Mutating an antibody Fv against a DUF7352 domain protein

The surface that this antibody covers is made mostly of β-strands and the loops at their ends, with lysines and glutamates set among a few nonpolar side chains. It belongs to the target, a DUF7352 domain-containing protein from a Bacteroidales bacterium. All structures here are computed, and every effect on binding comes from calculation, not experiment.

Target sequence: MKKIYKYTLQIEDKQTLKLPEGSKILSVAEQNNSIVLYALVNTATENVEHVSILIHGTGHPADDVEDYTFLGTVKLYGGDLMFHVFYKKI

Starting Fv: VH: QVQLQQSGAELVRPGTSVKVSCKASGYDFTKHLMQWIKQRPGQGLEWIGVINPKSGNTDYNANFKGKATLTADKSSSIVYMQLSSLTSDDSAVYFCARTGPREIDVMDYWGQGTTLTVSS VL: DVVMTQTPLSLPVSLGDQASISCSSSQSLLYQDGNNYLHWYLQKPGQSPKLLIYKASNRASGVPDRFSGSGSGTYFTLKISRVEAEDLGVYFCSQSLELDLTFGGGTKLEIK

This is the structural model for those sequences.
């Protein structure tokens, strides 16, 4: 059975998500001044995949994103802070 | 029988490169990540990086970006680690280790280690 | 990086003693799936590390029940109820909450 799960991200340059194998990353959004990621996950699999997440603010160095997939930009604190979220399945 | 067989000891000069191999057997090579770990004599363990043998995707410790390059050959079930621009600080034992299934999600099998000596 | 701090650095024992080793982390290792991604390894002299305990409290296959792990969040303990000669070596804790794996500095379990 597949479900859409929400994952709250930390505001950090780099972090790891642990997802069921074959998950599809859908989107990011703001929720309660946090960045949340939505994924379509298969709840029946025992296997795990790891997703490397990069989050960078506008104007900050971002050389490390070249082999990542851009996921979206999230506006926090009424638009004062803009965060760009990238992912790579490992 | 899960087994990780690493290539033999290396004695090399500074400024050169070396390629260490890790041959996997006894499991589906493409369903487990492969980690690489450095251990200097009498010291603890340091993570180098990880490769997914199915996709070839990698992630590296920042201290090893530009130093280590991980690749995988699915047809032979071998992971390679190349270390470049060798210095005496690279003298260590290097281990490959596979990541276990989801329930464990940890390094459950380790290779025997490959000793690298960089002699000036 | 998640900093792992391990104590003691050296633990002299007599055979048959109980031993206890502590590991702390600079941030919680409790992931949103309810698991603590903290693991224990034993490295005997001249050997590669071998997994003892995974996810804080689960013994790996073939590990005797005299080994037990406990703890949650930022503080974890490995206990050996009766030390045997085969238990001597260096114990490492490790976190896998992040792909950027980190290890404790090690605890050498040795004979008095």
């Amino acid at each position: 059975m597949k479900k859409i799960y929400k994952y709250t991200l930390q505001i950090e340059d780099k972090q790891t998500l642990k997802l069921p194998e074959g998950s599809k990353i859908l989107s990011v959004a703001e929720q309660n001044n946090s960045i949340v990621l939505y994924a379509l996950v298969n709840t029946a699999t025992e296997n795990v995949e790891h997703v490397s997440i990069l989050i960078h603010g506008t104007g900050h160095p971002a050389d490390d994103v070249e082999d990542y997939t851009f996921l979206g930009t999230v506006k926090l604190y009424g638009g004062d802070l803009m965060f760009h979220v990238f992912y790579k399945k490992i | 029988q899960v087994q990780l067989q690493q290539s033999g000891a290396e004695l090399v000069r500074p400024g050169t490169s070396v390629k260490v191999s890790c041959k996997a057997s006894g499991y589906d090579f493409t369903k487990h990540l492969m980690q690489w770990i450095k251990q200097r004599p009498g010291q603890g363990l340091e993570w180098i990086g990880v490769i997914n043998p199915k996709s070839g995707n990698t992630d590296y410790n920042a201290n090893f970006k530009g130093k280590a390059t991980l690749t995988a050959d699915k047809s032979s079930s071998i992971v390679y680690m190349q270390l470049s621009s060798l210095t005496s600080d690279d003298s260590a034992v290097y281990f490959c280790a596979r990541t276990g299934p989801r329930e464990i999600d940890v390094m459950d099998y380790w290779g025997q280690g490959t000793t690298l000596t960089v002699s000036s | 990086d998640v900093v792992m701090t391990q104590t003691p650095l050296s633990l002299p024992v007599s055979l048959g003693d109980q031993a206890s080793i502590s590991c702390s982390s600079s941030q919680s290792l409790l992931y949103q799936d309810g698991n603590n991604y903290l693991h224990w390894y034993l490295q005997k002299p001249g050997q590669s590390p071998k997994l003892l305990i995974y996810k804080a409290s689960n013994r790996a296959s073939g590990v005797p029940d005299r080994f037990s792990g406990s703890g949650s969040g930022t503080y974890f303990t490995l206990k050996i109820s009766r030390v045997e000669a085969e238990d001597l070596g260096v114990y490492f804790c490790s976190q896998s909450l992040e792909l950027d794996l980190t290890f404790g500095g090690g605890t050498k379990l040795e004979i008095k």

Numbering is sequential along each chain, and antibody residues are marked VH or VL. Each variant is made from, and compared with, the template, meaning the best design so far.

The VL p.Tyr37Arg variant is predicted to bind less well than the template, though with some doubt. Both side chains, in CDR-L1, lie against target Lys18, but arginine brings a positive charge to a residue that already has one. VL Glu98 also loses its hydrogen bonds to target Thr16. Either effect could be unfavorable, and the tyrosine stays.

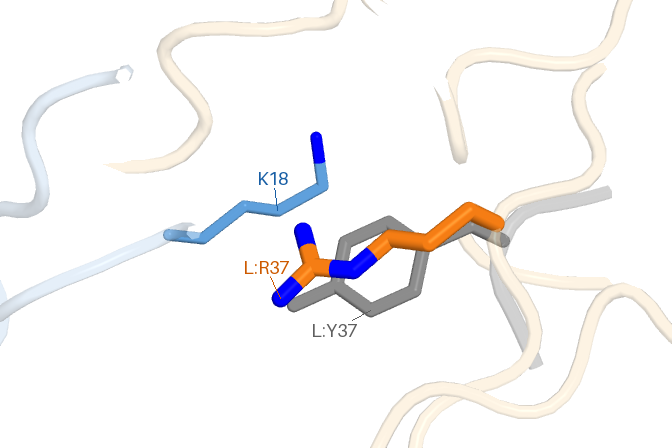
VL p.Tyr37Arg beside target Lys18, with the old side chain gray, the new one orange and target residues blue. Here and below, any dashes link polar atoms that lie close in one sampled model; the discussion ignores those that don't recur across predictions.

The VL p.Glu98Lys variant is expected to bind more strongly. The CDR-L3 glutamate hydrogen-bonds to target Thr16 but sits close to the like charge of target Glu12. Lysine gives up those hydrogen bonds and forms a salt bridge with Glu12. Turning repulsion into attraction apparently outweighs the loss, and this variant becomes the template.

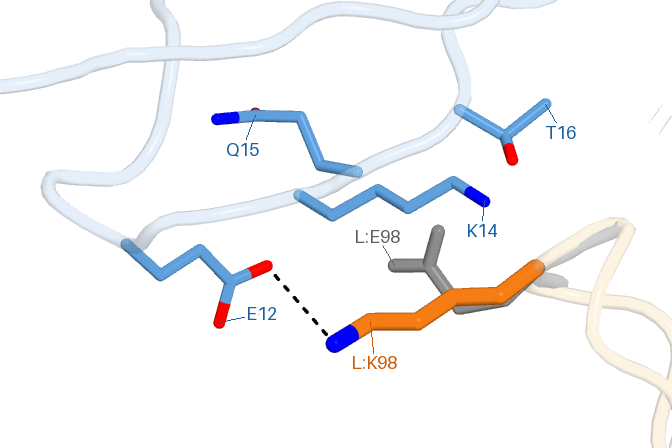
VL p.Glu98Lys with target Glu12, Lys14, Gln15 and Thr16.

In this binder, VL p.Tyr31Trp reduces predicted binding. The CDR-L1 tyrosine rests on target Lys18 and hydrogen-bonds to its backbone. Tryptophan does both and also reaches target Tyr7 and Leu17, while VL Gln32 gains a hydrogen bond to the backbone of target Lys6. These contacts do not explain the decline, which shows that touching more of a target need not help. The mutation is dropped.

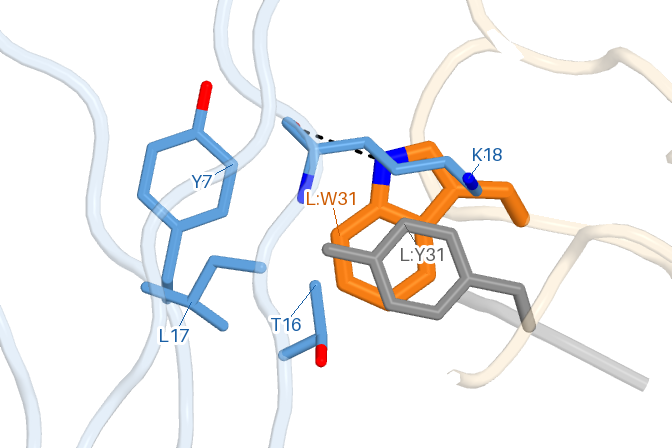
VL p.Tyr31Trp with target Tyr7, Thr16, Leu17 and Lys18.

Following VH p.Ile104Ser, the Fv is predicted to hold the target about as tightly as the template does. The CDR-H3 isoleucine lies across target Val48, Glu49 and His50, whereas the small, polar serine makes no lasting contact. That packing seems to contribute little, and the template is unchanged.

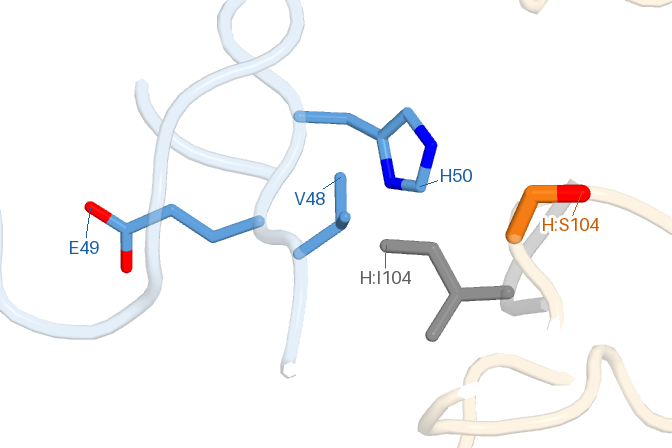
VH p.Ile104Ser with target Val48, Glu49 and His50.

In models of the complex, the VL p.Tyr31His variant binds far less favorably than the template. Histidine only grazes target Lys18 and loses the hydrogen bond to its backbone, plausibly because the smaller ring lacks the reach of tyrosine. New packing of VH Asn57 and VH Asp59 on target Ile90 does not compensate, and tyrosine is retained.

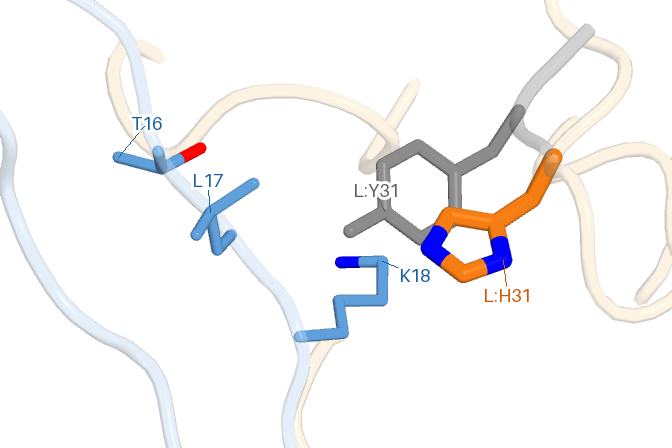
VL p.Tyr31His with target Thr16, Leu17 and Lys18.

The VH p.Asp105Arg variant is expected to bind much more weakly than the template. This CDR-H3 aspartate forms a salt bridge with target Lys18 and a hydrogen bond with target His50. Arginine merely leans on His50. Elsewhere, VL Leu99 loses its backbone hydrogen bond to target Thr16, and VH Lys65 comes near the like charge of target Lys14. Reversing the charge of a partner of Lys18 is the likeliest cause, and the aspartate stays.

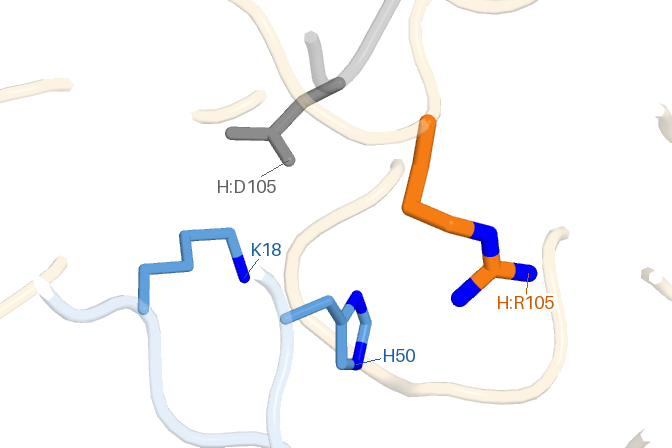
VH p.Asp105Arg with target Lys18 and His50.

Relative to the template, VH p.Leu33Ile improves predicted binding. This CDR-H1 leucine packs against target Ile90, while isoleucine, equal in size but branched nearer the backbone, meets target His50. VH Val50 now covers Ile90, VH Lys31 forms a salt bridge with target Glu21, and VH Arg102 hydrogen-bonds to the backbone of target Thr45. The benefit may therefore come from a resettling of the surrounding loops. The mutation joins VL Lys98 in the template.

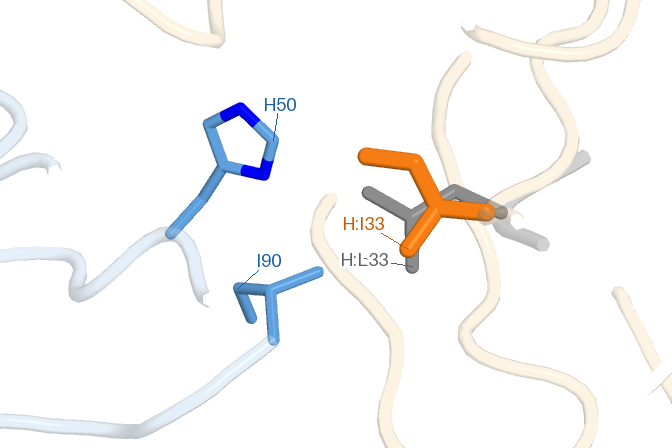
VH p.Leu33Ile with target His50 and Ile90.

The VH p.Thr58Leu variant is predicted to bind about as strongly as the template. This CDR-H2 position hydrogen-bonds to target Lys88 through its main chain, which leucine supplies as well as threonine does. Its neighbor VH Asp59 gains a salt bridge with Lys88, to no evident benefit, and threonine is kept.

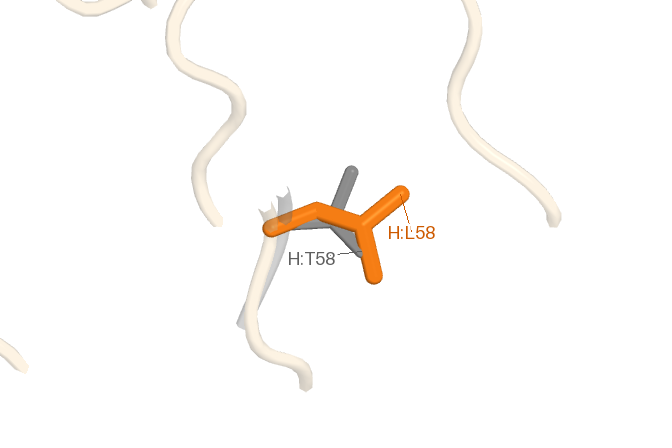
VH p.Thr58Leu, with no target residue near enough to be drawn.

In this Fv, VL p.Tyr31Val sharply lowers predicted binding. Valine is short and has no polar group, and it keeps neither the packing on target Lys18 nor the hydrogen bond to its backbone. The contacts of VH Lys31, Ile33 and Val50 with the target also disappear, suggesting that the tyrosine helps to seat the whole Fv. Valine is not adopted.

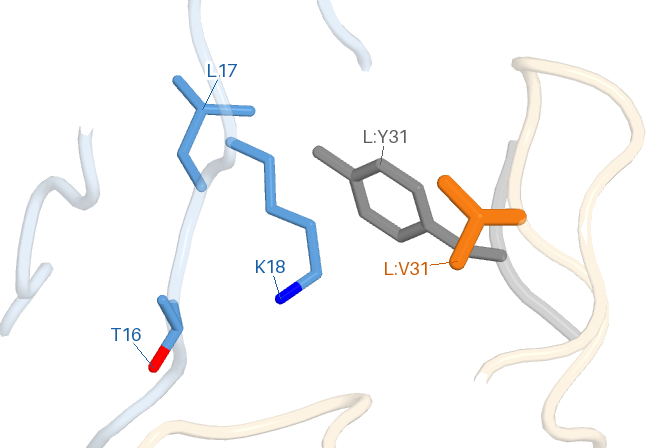
VL p.Tyr31Val with target Thr16, Leu17 and Lys18.

After VH p.Asp59Phe, the Fv is expected to bind far less tightly. The CDR-H2 aspartate makes a salt bridge with target Lys14, which phenylalanine trades for packing against target Ser52, Lys88, Lys89 and Ile90. VH Ile104 gains contact with target His50, but VH Lys31, Ile33 and Val50 lose their partners. Broad nonpolar contact appears to be a poor substitute for the charge pair, and the template stands.

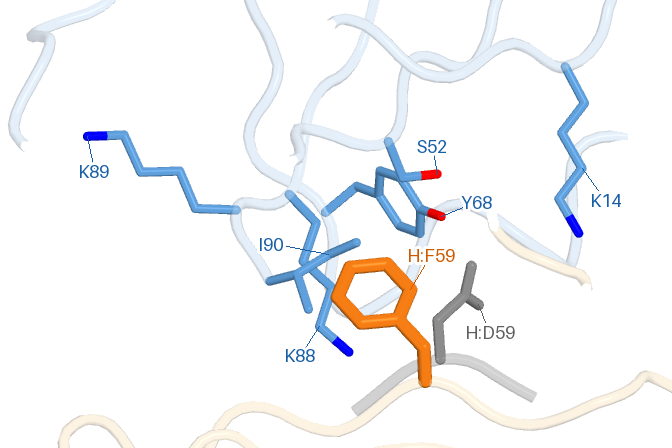
VH p.Asp59Phe with target Lys14, Ser52, Tyr68, Lys88, Lys89 and Ile90.

In the computed complex, the VH p.Asp59Gln variant binds much less favorably than the template. Glutamine hydrogen-bonds to target Lys88 and touches Ile90, but it cannot form the salt bridge with Lys14. The CDR-H3 contacts rearrange, and VH Lys31 and Ile33 again lose theirs. Since a polar replacement fares as poorly as an aromatic one, the negative charge is probably what matters. Aspartate remains.

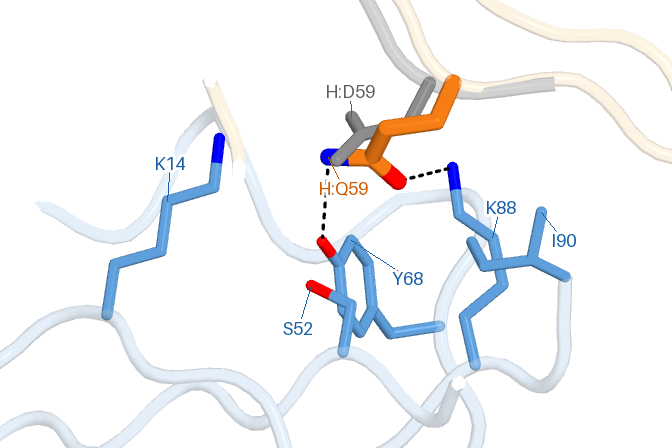
VH p.Asp59Gln with target Lys14, Ser52, Tyr68, Lys88 and Ile90.

The VL p.Tyr37Trp variant is predicted to bind more weakly than the template. Tryptophan lies against target Lys18 as tyrosine does, and the only contact lost is the salt bridge from VH Lys31 to target Glu21. The local contacts offer no clear explanation, although tyrosine may simply fit this space better than either tryptophan or arginine. It is retained.

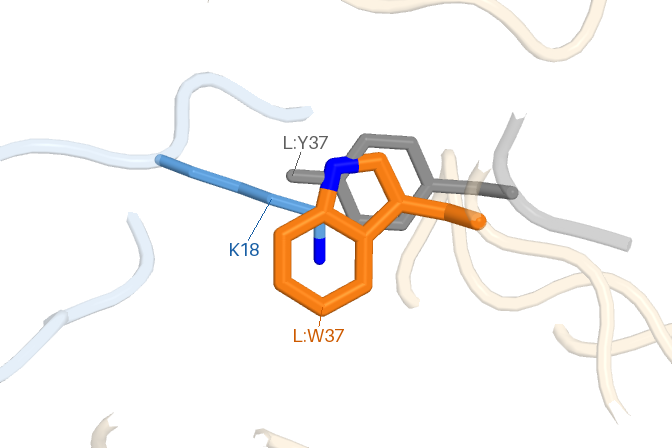
VL p.Tyr37Trp beside target Lys18.

The predicted effect of VL p.Leu99Met on binding is essentially nil. The CDR-L3 leucine packs on target Thr16, His50 and Ile90. Methionine packs only on His50 but preserves the main-chain hydrogen bond to Thr16, and VL Gln32 gains contact with target Tyr7. Either nonpolar side chain seems adequate, and leucine stays.

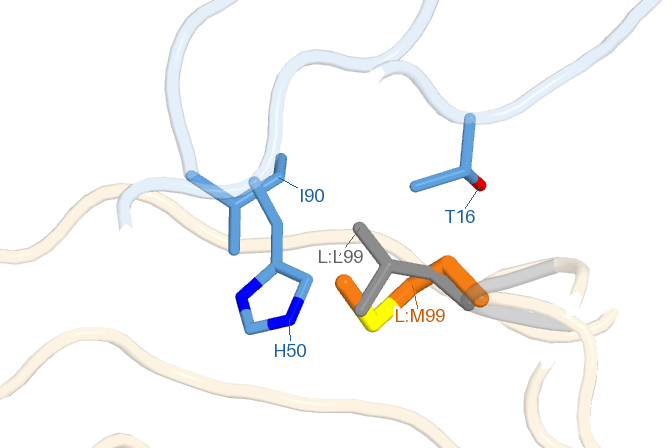
VL p.Leu99Met with target Thr16, His50 and Ile90.

The VH p.Lys54His variant is expected to match the template in binding strength. Neither residue at this CDR-H2 position makes a persistent contact with the target, so there is presumably little to gain or lose. The lysine is kept.

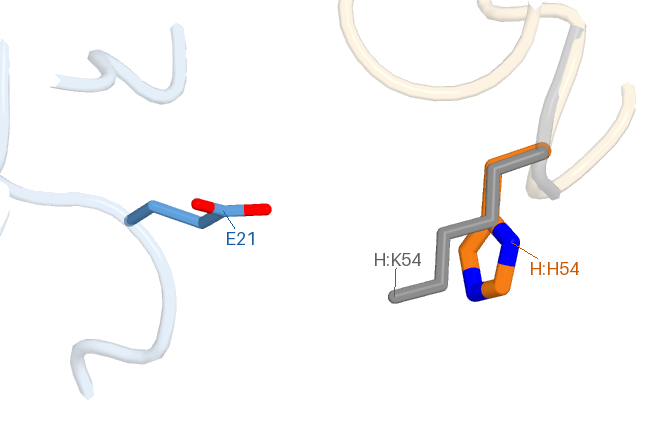
VH p.Lys54His near target Glu21.

In this binder, VL p.Leu97Phe leaves predicted binding about where it was. Both side chains, in CDR-L3, only brush target Thr16 and Lys18, so the larger ring adds no real packing. VH Asn52 loses a hydrogen bond to the backbone of target Ile90 without apparent cost. The template keeps leucine.

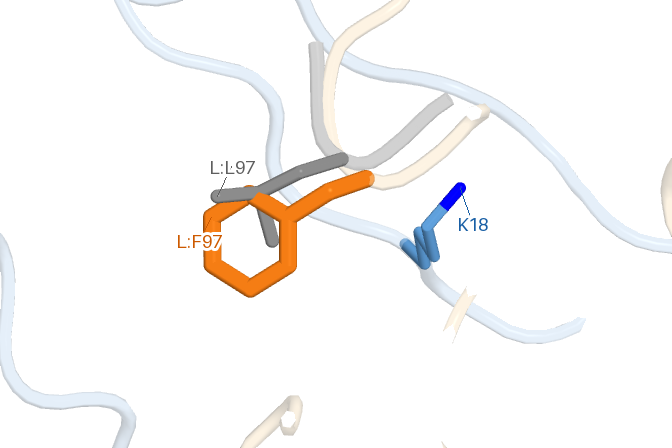
VL p.Leu97Phe near target Lys18.

With VL p.Tyr31Glu, the Fv is predicted to bind less tightly. An acid might seem a natural partner for target Lys18, yet glutamate makes no stable contact, and the packing and hydrogen bond of tyrosine are lost. Long-range attraction may explain why the penalty is milder than with histidine or valine. Tyrosine remains in place.

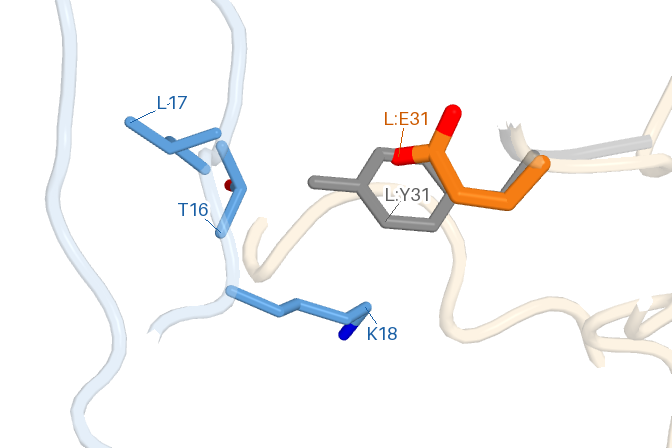
VL p.Tyr31Glu with target Thr16, Leu17 and Lys18.

In the modelled complex, the VH p.Pro101Arg variant binds more favorably than the template. The CDR-H3 proline has no lasting contact with the target. Arginine forms a salt bridge with target Glu21, which VH Lys31 gives up, and packs against target Asn47. It also makes a main-chain hydrogen bond with target Val48, perhaps helped by the amide hydrogen that proline lacks. VH Arg102 exchanges its hydrogen bond to target Thr45 for a salt bridge with Glu46, and VH Ile33 shifts from target His50 to Ile90. Charge pairing and backbone freedom may both contribute, and the mutation is carried forward.

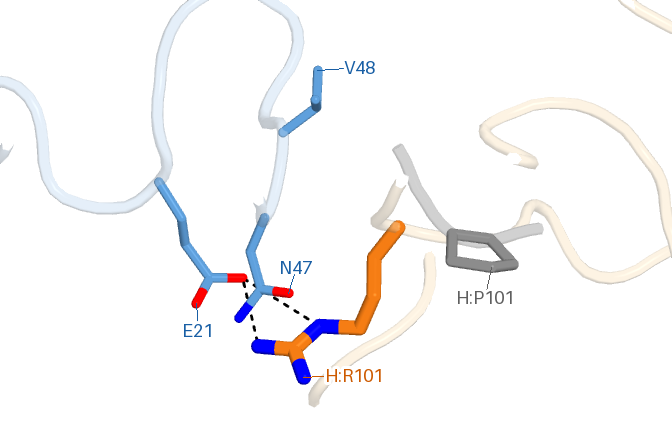
VH p.Pro101Arg with target Glu21, Asn47 and Val48.

The best design overall carries VH p.Leu33Ile/p.Pro101Arg and VL p.Glu98Lys. It is predicted to bind far better than the starting Fv, and its interface is modelled with confidence.

Final Fv: VH: QVQLQQSGAELVRPGTSVKVSCKASGYDFTKHIMQWIKQRPGQGLEWIGVINPKSGNTDYNANFKGKATLTADKSSSIVYMQLSSLTSDDSAVYFCARTGRREIDVMDYWGQGTTLTVSS VL: DVVMTQTPLSLPVSLGDQASISCSSSQSLLYQDGNNYLHWYLQKPGQSPKLLIYKASNRASGVPDRFSGSGSGTYFTLKISRVEAEDLGVYFCSQSLKLDLTFGGGTKLEIK

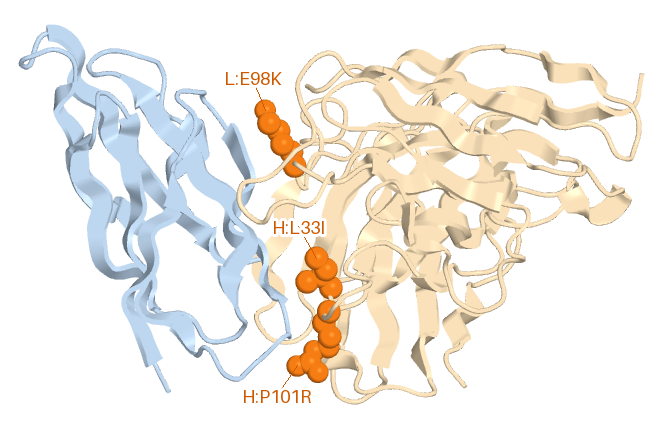
The final complex, with the target pale blue, the Fv pale orange and side chains that differ from the start shown as orange spheres.

Against this target, the predictions favor matching charge residue by residue. Target Glu12, Glu21 and Glu46 pair with the basic VL Lys98, VH Arg101 and VH Arg102. Target Lys14 calls for an acid at VH 59. Aspartate is also favored over arginine at VH 105, although its salt bridge with target Lys18 is not evident in the final model. Lys18 is best flanked by tyrosines at VL 31 and VL 37, and target Ile90 suits moderately sized nonpolar residues, namely VH Ile33, VH Val50 and VL Leu99. VH 54, 58 and 104 and VL 97 and 99 tolerate the substitutions tried, without gain.

The models argue against placing an acid beside target Glu12 or an arginine beside target Lys18, against replacing either tyrosine, even with a larger ring, and against trading the salt bridge to target Lys14 for uncharged contact.